Tuning a nanobody against an Acidobacteriota periplasmic binding protein

The target was a periplasmic binding protein domain-containing protein from an Acidobacteriota bacterium, possibly just one domain of it: MICRMKRLRVVVSLITQDNDFQVEQAAAAEDAARKLGVDVEILYADSDSIQQSQQVLSFVKAKPESRPDGIILEPVGGPALPQVARAAVAENIAWVVLNRDIGYVKELRNKFSAPFFL

The starting nanobody, numbered sequentially along the chain rather than by an antibody scheme, was: QVQLQESGGGTVQPGGSLKLSCSAAPEIASSSYIMGWFRQAPGQEREFVAGIFWDVGFTYYADSVKGRFTISRDNAMNAVYLQMNSVKAEDTAVYYCAARRLFRQSRSAEYYDYWGQGTQVTVSS

Folding the sequences together gives this model.
């Protein structure tokens, strides 16, 4: 098959944009995406879990040309609303949570196999 | 063909207000794009001012303008606006409308594929 498929598109949702750790984290995500041939869009929740949920849900419900293939989440608060995770999985969007191992993510990770295997 | 065109520049007193407009060709004013404003003062590099995700509607701002400037869009007019309030002398610059595709995250000018010709804003005391 001649591959004319689009590059995978990933939304990376980070807690905040400060001058220290978060700048390095964003740069590392962009560098990793370049090496893997993945296109990224980085979002910042400004330490507001409601804003984070709204941003991510907007991409889950976006038109096909704006919709990501995967979402990597650094949750502002505890488990990052499981309803958003379920909505993403229902749309076949890969769902990865950083810095935490949240119980519902184990069940959903069976669907995360393709975009992030190295 | 011209794909982005700015208007509304001019002279404004410090503390005053001015509204810039950017007309976008229909193929750019679509769900796959992020529209933004950059500015360039003489002898300076072009710097990011504000951006808006066309489809999902998020806005974001450079720290130097946050709380003073507001970016907005008009889907019917295929237009993006920059409302400049409480302007300062350091806001004097040529303002450019620009567009990039979604999933090319960066506020850097090098990631923007489309540019207007610029409109001068002069803050004069």
């Amino acid at each position: 098959m001649i591959c004319r498929m689009k590059r995978l598109r990933v939304v990376v949702s980070l807690i905040t944009q400060d001058n220290d750790f978060q700048v390095e984290q964003a740069a590392a995500a962009e560098d990793a995406a370049r090496k893997l041939g993945v296109d990224v869009e980085i979002l910042y929740a400004d330490s507001d879990s409601i804003q984070q949920s709204q941003q991510v849900l907007s991409f889950v419900k976006a038109k096909p040309e704006s919709r990501p293939d995967g979402i990597i989440l650094e949750p502002v608060g505890g488990p990052a609303l499981p309803q958003v995770a379920r909505a993403a999985v229902a749309e076949n969007i890969a769902w990865v949570v950083l810095n935490r191992d949240i119980g519902y993510v184990k069940e959903l990770r069976n669907k995360f196999s393709a975009p992030f295997f190295l | 063909q011209v794909q982005l065109q700015e208007s509304g520049g001019g002279t404004v007193q410090p503390g005053g207000s001015l509204k810039l407009s950017c007309s976008a060709a229909p193929e750019i004013a679509s769900s796959s794009y992020i529209m933004g404003w950059f500015r360039q003062a003489p002898g300076q590099e072009r710097e990011f001012v504000a951006g808006i995700f066309w489809d999902v509607g998020f806005t974001y701002y450079a720290d130097s303008v946050k709380g003073r400037f507001t970016i907005s869009r008009d889907n019917a007019m295929n237009a993006v606006y920059l409302q400049m309030n409480s302007v300062k002398a350091e806001d004097t610059a040529v303002y450019y409308c620009a567009a990039r595709r979604l999933f090319r995250q960066s506020r850097s000018a090098e990631y923007y594929d489309y540019w207007g010709q610029g409109t001068q804003v002069t803050v004069s005391s």

Nothing here was measured in a laboratory: all structures and changes in binding were computed predictions.

We began with S32->A + F103->D. The binder's S32, in CDR1, only grazed the target's E65 and S66. F103, in CDR3, lay against the target's R9, V10, V11, D39, V40, E41, F59 and P68, with a backbone hydrogen bond to E41. Predicted binding was much weaker, and the variant could not be placed reliably. Aspartate probably suited the site poorly, bringing a short, negative side chain to a partly greasy surface that already held two acids.

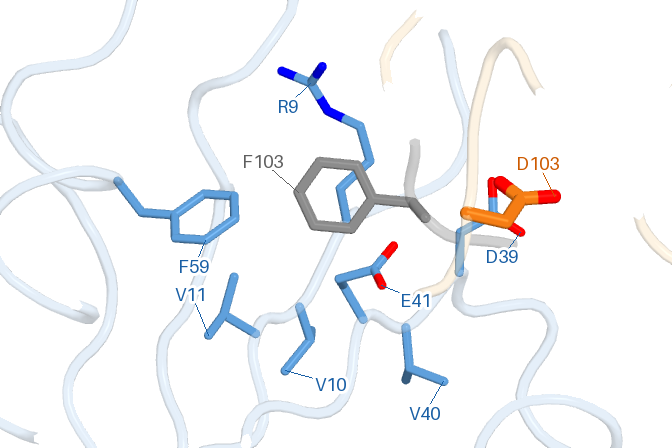
F103->D overlaid on the earlier pose near the target's R9, V11, D39 and E41, with the old side chain gray, the new one orange and target residues blue. These views use one predicted model apiece and draw its polar contacts as dashes; the discussion ignores those that don't recur across predictions.

From the starting design again came I34->Y + F103->N. The binder's I34, in CDR1, just brushed the target's E41, while F103 covered the patch around V11. Again predicted binding fell sharply, with no trustworthy pose. Asparagine is uncharged, so lost ring packing may have mattered as much as charge, although the bulky tyrosine could also have interfered.

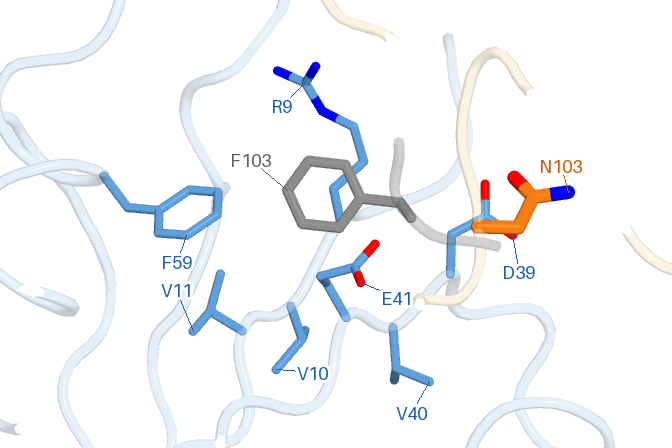
F103->N overlaid on the earlier pose, with the target's R9, V11, E41 and F59.

The third step was F58->S + F103->Q. Besides F103, it replaced a CDR2 ring that rested on Q55 and F59 in a target helix. Predicted binding came out weaker, and the pose was uncertain. Two aromatic contacts had given way to polar groups, which likely cost nonpolar packing. The starting design remained the parent sequence, the best so far and the base for further changes.

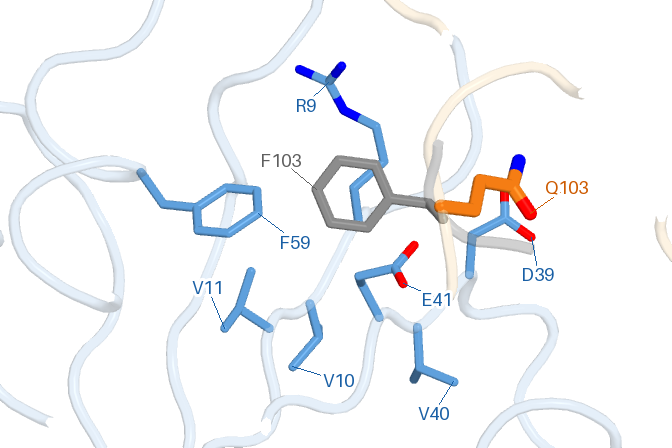
F103->Q overlaid on the earlier pose beside the target's V10, V11, V40 and E41.

Next came S32->G + F53->Y. The binder's S32 sat at the fringe of the target's E65 and S66, and F53, in CDR2, leaned on the target's E41 and F59. Predicted binding was stronger, and this became the parent sequence. Y53 kept both contacts, reached the target's L43 and formed a hydrogen bond to E41, while G32 made a backbone hydrogen bond to the target's S66. Tyrosine plausibly fitted because it offers a ring to a nonpolar neighbor and a hydroxyl to an acid. Glycine may have let the loop settle closer, so either change could have contributed.

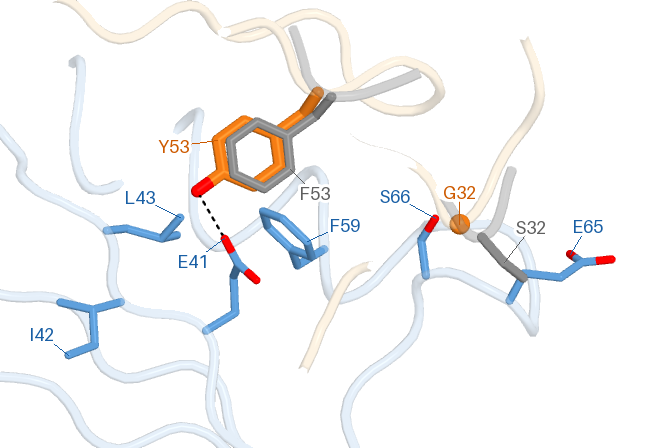
F53->Y and S32->G with the target's E41, L43, F59 and S66.

We then tried Y60->S + R104->F. The binder's Y60, in CDR2, had no lasting contact with the target, and R104, in CDR3, scarcely reached the target's V40. This pair weakened predicted binding. S60 stayed out of contact and F104 only skimmed V40 and E41, though the binder's Q105 now touched the target's E30. The contacts did not explain the drop. Perhaps losing a positive charge near the acidic D39 and E41 played a part.

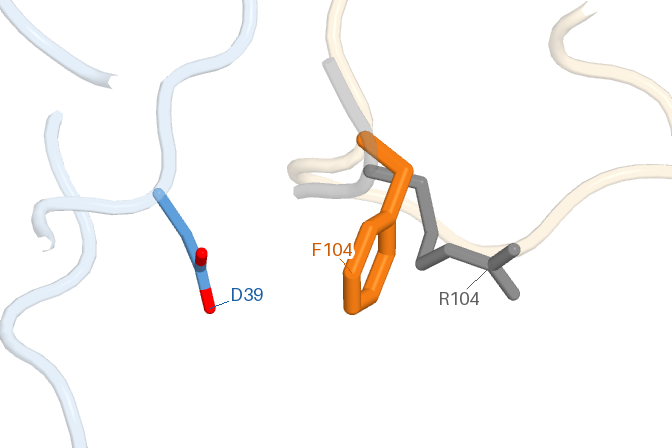
R104->F shown with the target's D39.

The sixth step was Y60->S + R107->P, again replacing the binder's noncontacting Y60, along with a CDR3 arginine that lightly touched the target's I42 and Y44. Predicted binding was essentially unchanged, and the parent sequence stayed. Neither new residue held a contact, and a salt bridge from the binder's framework K66 to the target's D46 disappeared. Both positions seemed tolerant, which made R104->F the likelier cause of the previous decline.

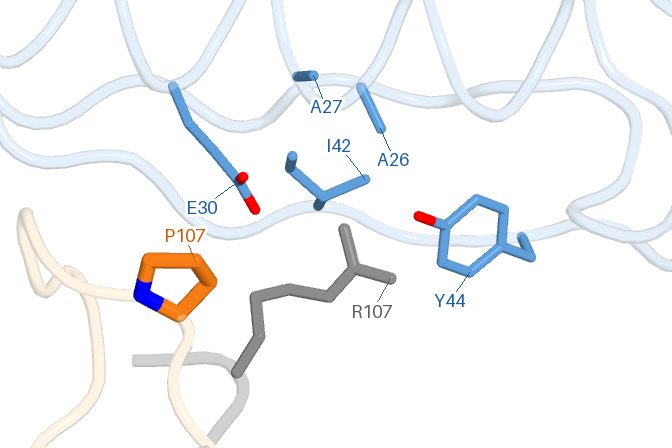
R107->P near the target's E30, I42 and Y44.

In G32->H + F103->E, the binder's glycine had been bonded through its backbone to the target's S66, and its phenylalanine had spanned the strands carrying V11 and E41, out to S66 and P68. The result was far weaker predicted binding, with no dependable pose. Glutamate probably combined lost packing with repulsion from the target's D39 and E41.

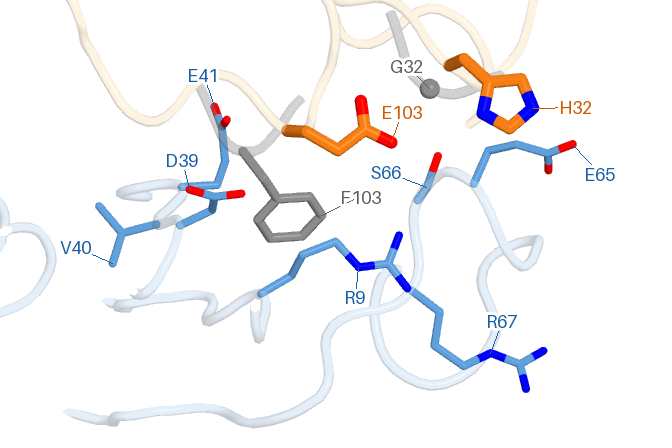
F103->E and G32->H overlaid on the earlier pose, with the target's D39, E41, E65 and S66.

The eighth step made two CDR3 changes, L102->I + Q105->S. The binder's L102 touched the target's E41, F59 and S66, and Q105 rested on V40. Predicted binding strengthened, and both changes were carried forward. I102 kept the same partners. S105 lay against the target's E30 and V40, and both it and the binder's R104 made backbone-to-backbone hydrogen bonds with V40. The loop seemed to be pairing with the edge of a target strand. Isoleucine favors an extended backbone and serine needs little room, so both may have helped.

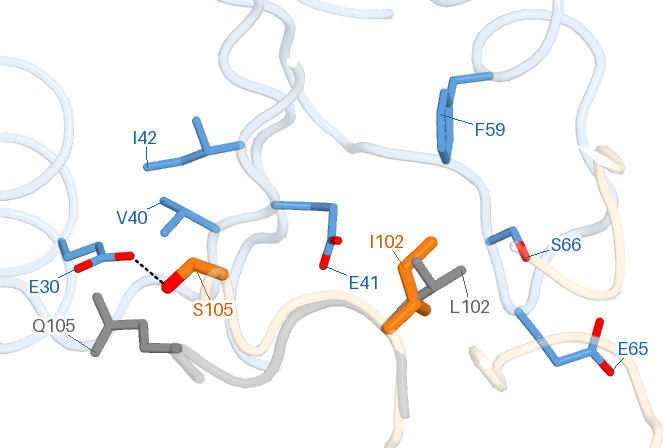
Q105->S and L102->I with the target's E30, V40, E41 and F59.

On that parent sequence we made I102->V + R107->N. The binder's I102 contacted the target's E41, F59 and S66, while R107 lay on Y44. Here predicted binding was stronger, giving a new parent sequence. V102 retained E41 and F59, and N107 had no persistent contact. The binder's S105 gained a backbone hydrogen bond with the target's I42, and its Y111 a hydrogen bond to E30, while packing of Y53 on L43 and of S105 on V40 was lost. Shorter side chains may have let CDR3 extend its pairing along the strand, though neither change was tested alone.

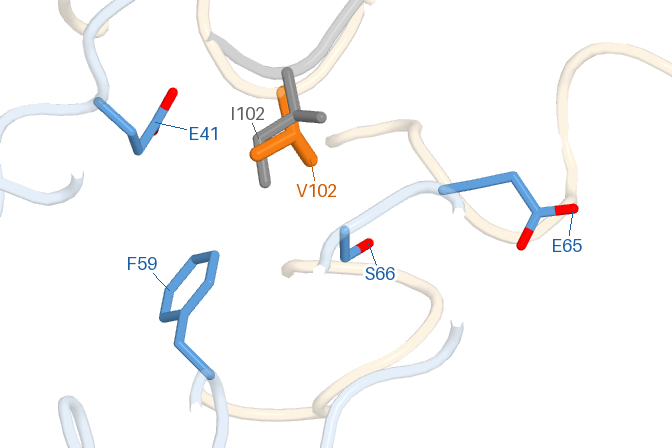
I102->V beside the target's E41, F59 and S66.

The tenth step was G32->H + V56->L. The binder's G32 held its backbone bond to the target's S66, and V56, in CDR2, sat on the target's S58 and A62. Predicted binding hardly moved, so neither change was kept. H32 rested on the target's E65, and L56 added F59 to its contacts. The binder's D55 traded a hydrogen bond to the backbone of the target's K63 for a salt bridge with that residue, while R104 lost its bond to V40 and F103 its contact with R67. Gains and losses may have cancelled. Histidine's being tolerated here also pointed to F103->E as the main trouble in step seven.

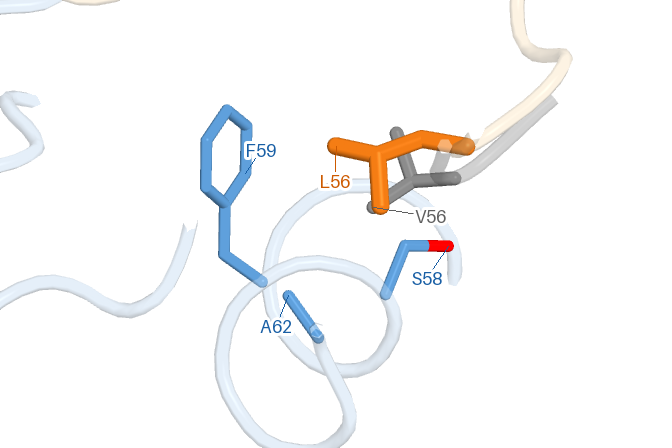
V56->L against the target's S58, F59 and A62.

Then came V102->H + F103->E. The binder's V102 lay on the target's E41 and F59, and F103 bridged the two strands and the loop from S66 to P68. Predicted binding dropped steeply, and no convincing pose emerged. Two neighboring nonpolar residues had become polar, and the acid at 103 was again a likely cause.

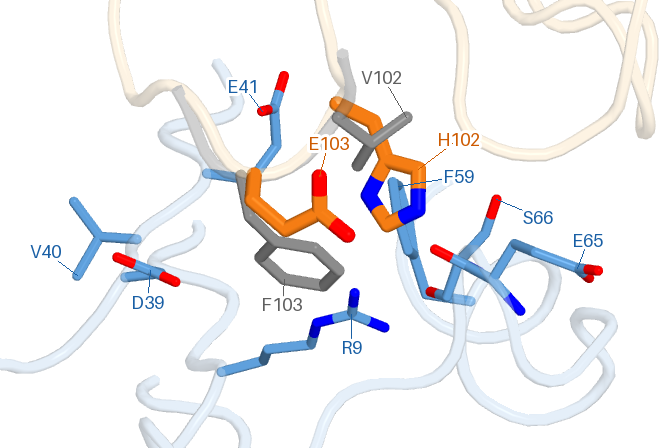
F103->E and V102->H overlaid on the earlier pose near the target's D39, E41 and F59.

The twelfth step was F103->L + S105->Q. The binder's F103 filled its broad site, and S105 touched the target's E30 while pairing with the backbone of V40 and I42. Predicted binding was much weaker. L103 kept the backbone bond to E41 but packed against only R9 and E41. Q105 touched E30 and V40 and kept the V40 bond, but not the one to I42. The binder's V102 shifted from the target's E41 and F59 to S66, and its F58 left L43. Being nonpolar was apparently not enough at 103, where a broad, flat ring covered more, though glutamine may have shared the blame.

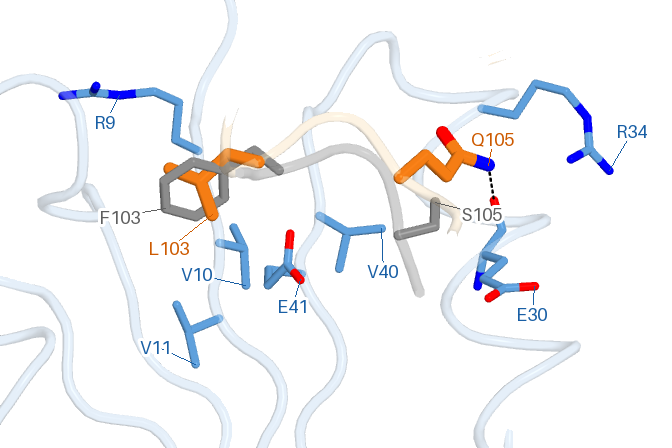
F103->L and S105->Q with the target's R9, V11, E30, V40 and E41.

With G32->R + Y53->F we replaced the binder's glycine, bonded to the target's S66, and its tyrosine, which touched F59 and hydrogen-bonded to E41. Weaker predicted binding followed. R32 lay on the target's E65 without forming a salt bridge, and F53 touched only F59. The binder's V102 moved off E41 and onto S66, and V56 lost A62. Both hydrogen bonds gained in step four were gone, which supported their value without separating their contributions.

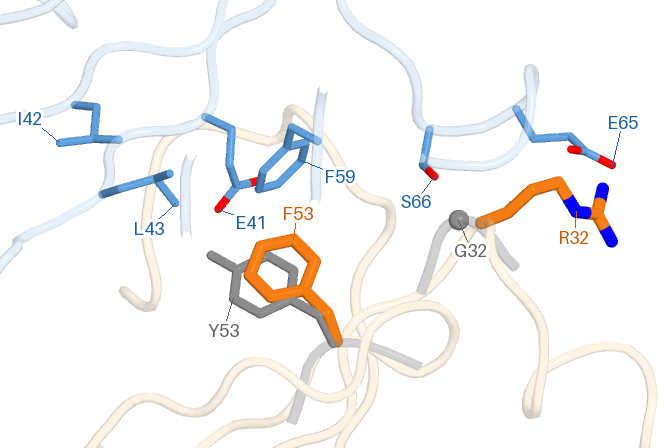
Y53->F and G32->R near the target's E41, F59, E65 and S66.

Another step combined R104->W + Y111->H, both in CDR3. The binder's R104 had paired with the backbone of the target's V40, and Y111 had hydrogen-bonded to E30. Predicted binding weakened greatly. W104 merely grazed V40 and E41, and H111 made no lasting contact. CDR2 shifted too: the binder's F58 left the target's L43 and F59 for Q54, and V56 lost A62. Histidine may have been too short to reach E30, and, as in step five, a ring at 104 found little to pack against.

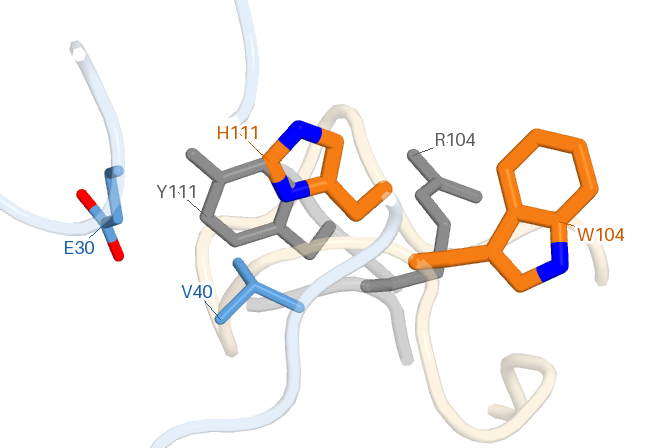
R104->W and Y111->H with the target's E30 and V40.

We also tried Y60->D + S106->P. The binder's Y60 only brushed the target's Y44, as did S106, in CDR3, the target's E30. The variant's predicted binding was weaker. D60 just reached the target's Q17, and P106 packed on E30. The binder's F58 gained Q54 but lost L43, V56 lost A62, and V102 lost F59. Proline may have strained the loop beside the paired strand, or the added charge may have been unfavorable, but the contacts did not settle it.

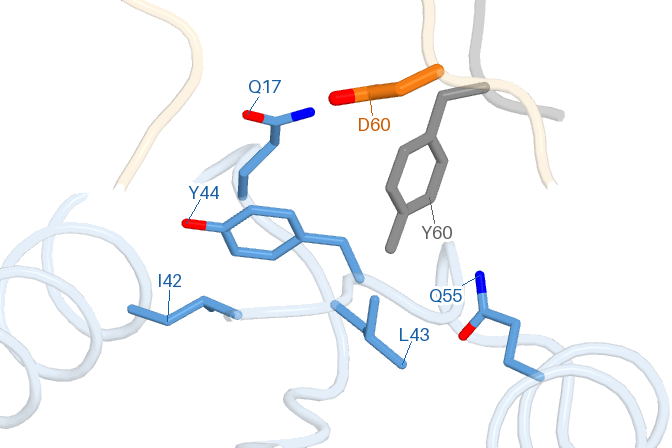
Y60->D with the target's Q17, Y44 and Q55.

The best design overall came from step nine and carried S32->G + F53->Y + L102->V + Q105->S + R107->N. Its predicted binding was far stronger than that of the starting nanobody, and its interface was modelled with confidence. Its sequence was: QVQLQESGGGTVQPGGSLKLSCSAAPEIASSGYIMGWFRQAPGQEREFVAGIYWDVGFTYYADSVKGRFTISRDNAMNAVYLQMNSVKAEDTAVYYCAARRVFRSSNSAEYYDYWGQGTQVTVSS

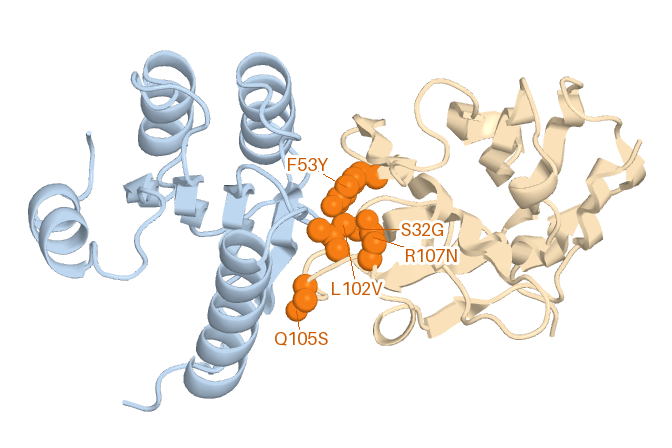
The whole final complex, with the target pale blue, the binder pale orange and side chains that differ from the start as orange spheres.

For this target, the predictions favored a CDR3 lying along the strand from V40 to I42, anchored by the binder's F103 over R9, V10, V11 and the neighboring loop. Around that ring they favored a compact nonpolar valine at 102, arginine at 104 and a small serine at 105, the latter two pairing through their backbones. The target's acids were met by polar partners, with the binder's R100 and Y53 at E41 and its Y111 at E30. The binder's V56 and F58 supplied nonpolar cover for the helix around the target's F59, while G32 and D55 bonded to the loop from K63 to S66. Position 107 needed no lasting contact.

The predictions disfavored replacing F103, whether with an acid, an amide or even leucine. They also weighed against aromatic rings at 104, proline at 106 together with aspartate at 60, and giving up the tyrosines at 53 and 111. Since every step changed two residues, the warning about F103, repeated with many different partners, was the best supported.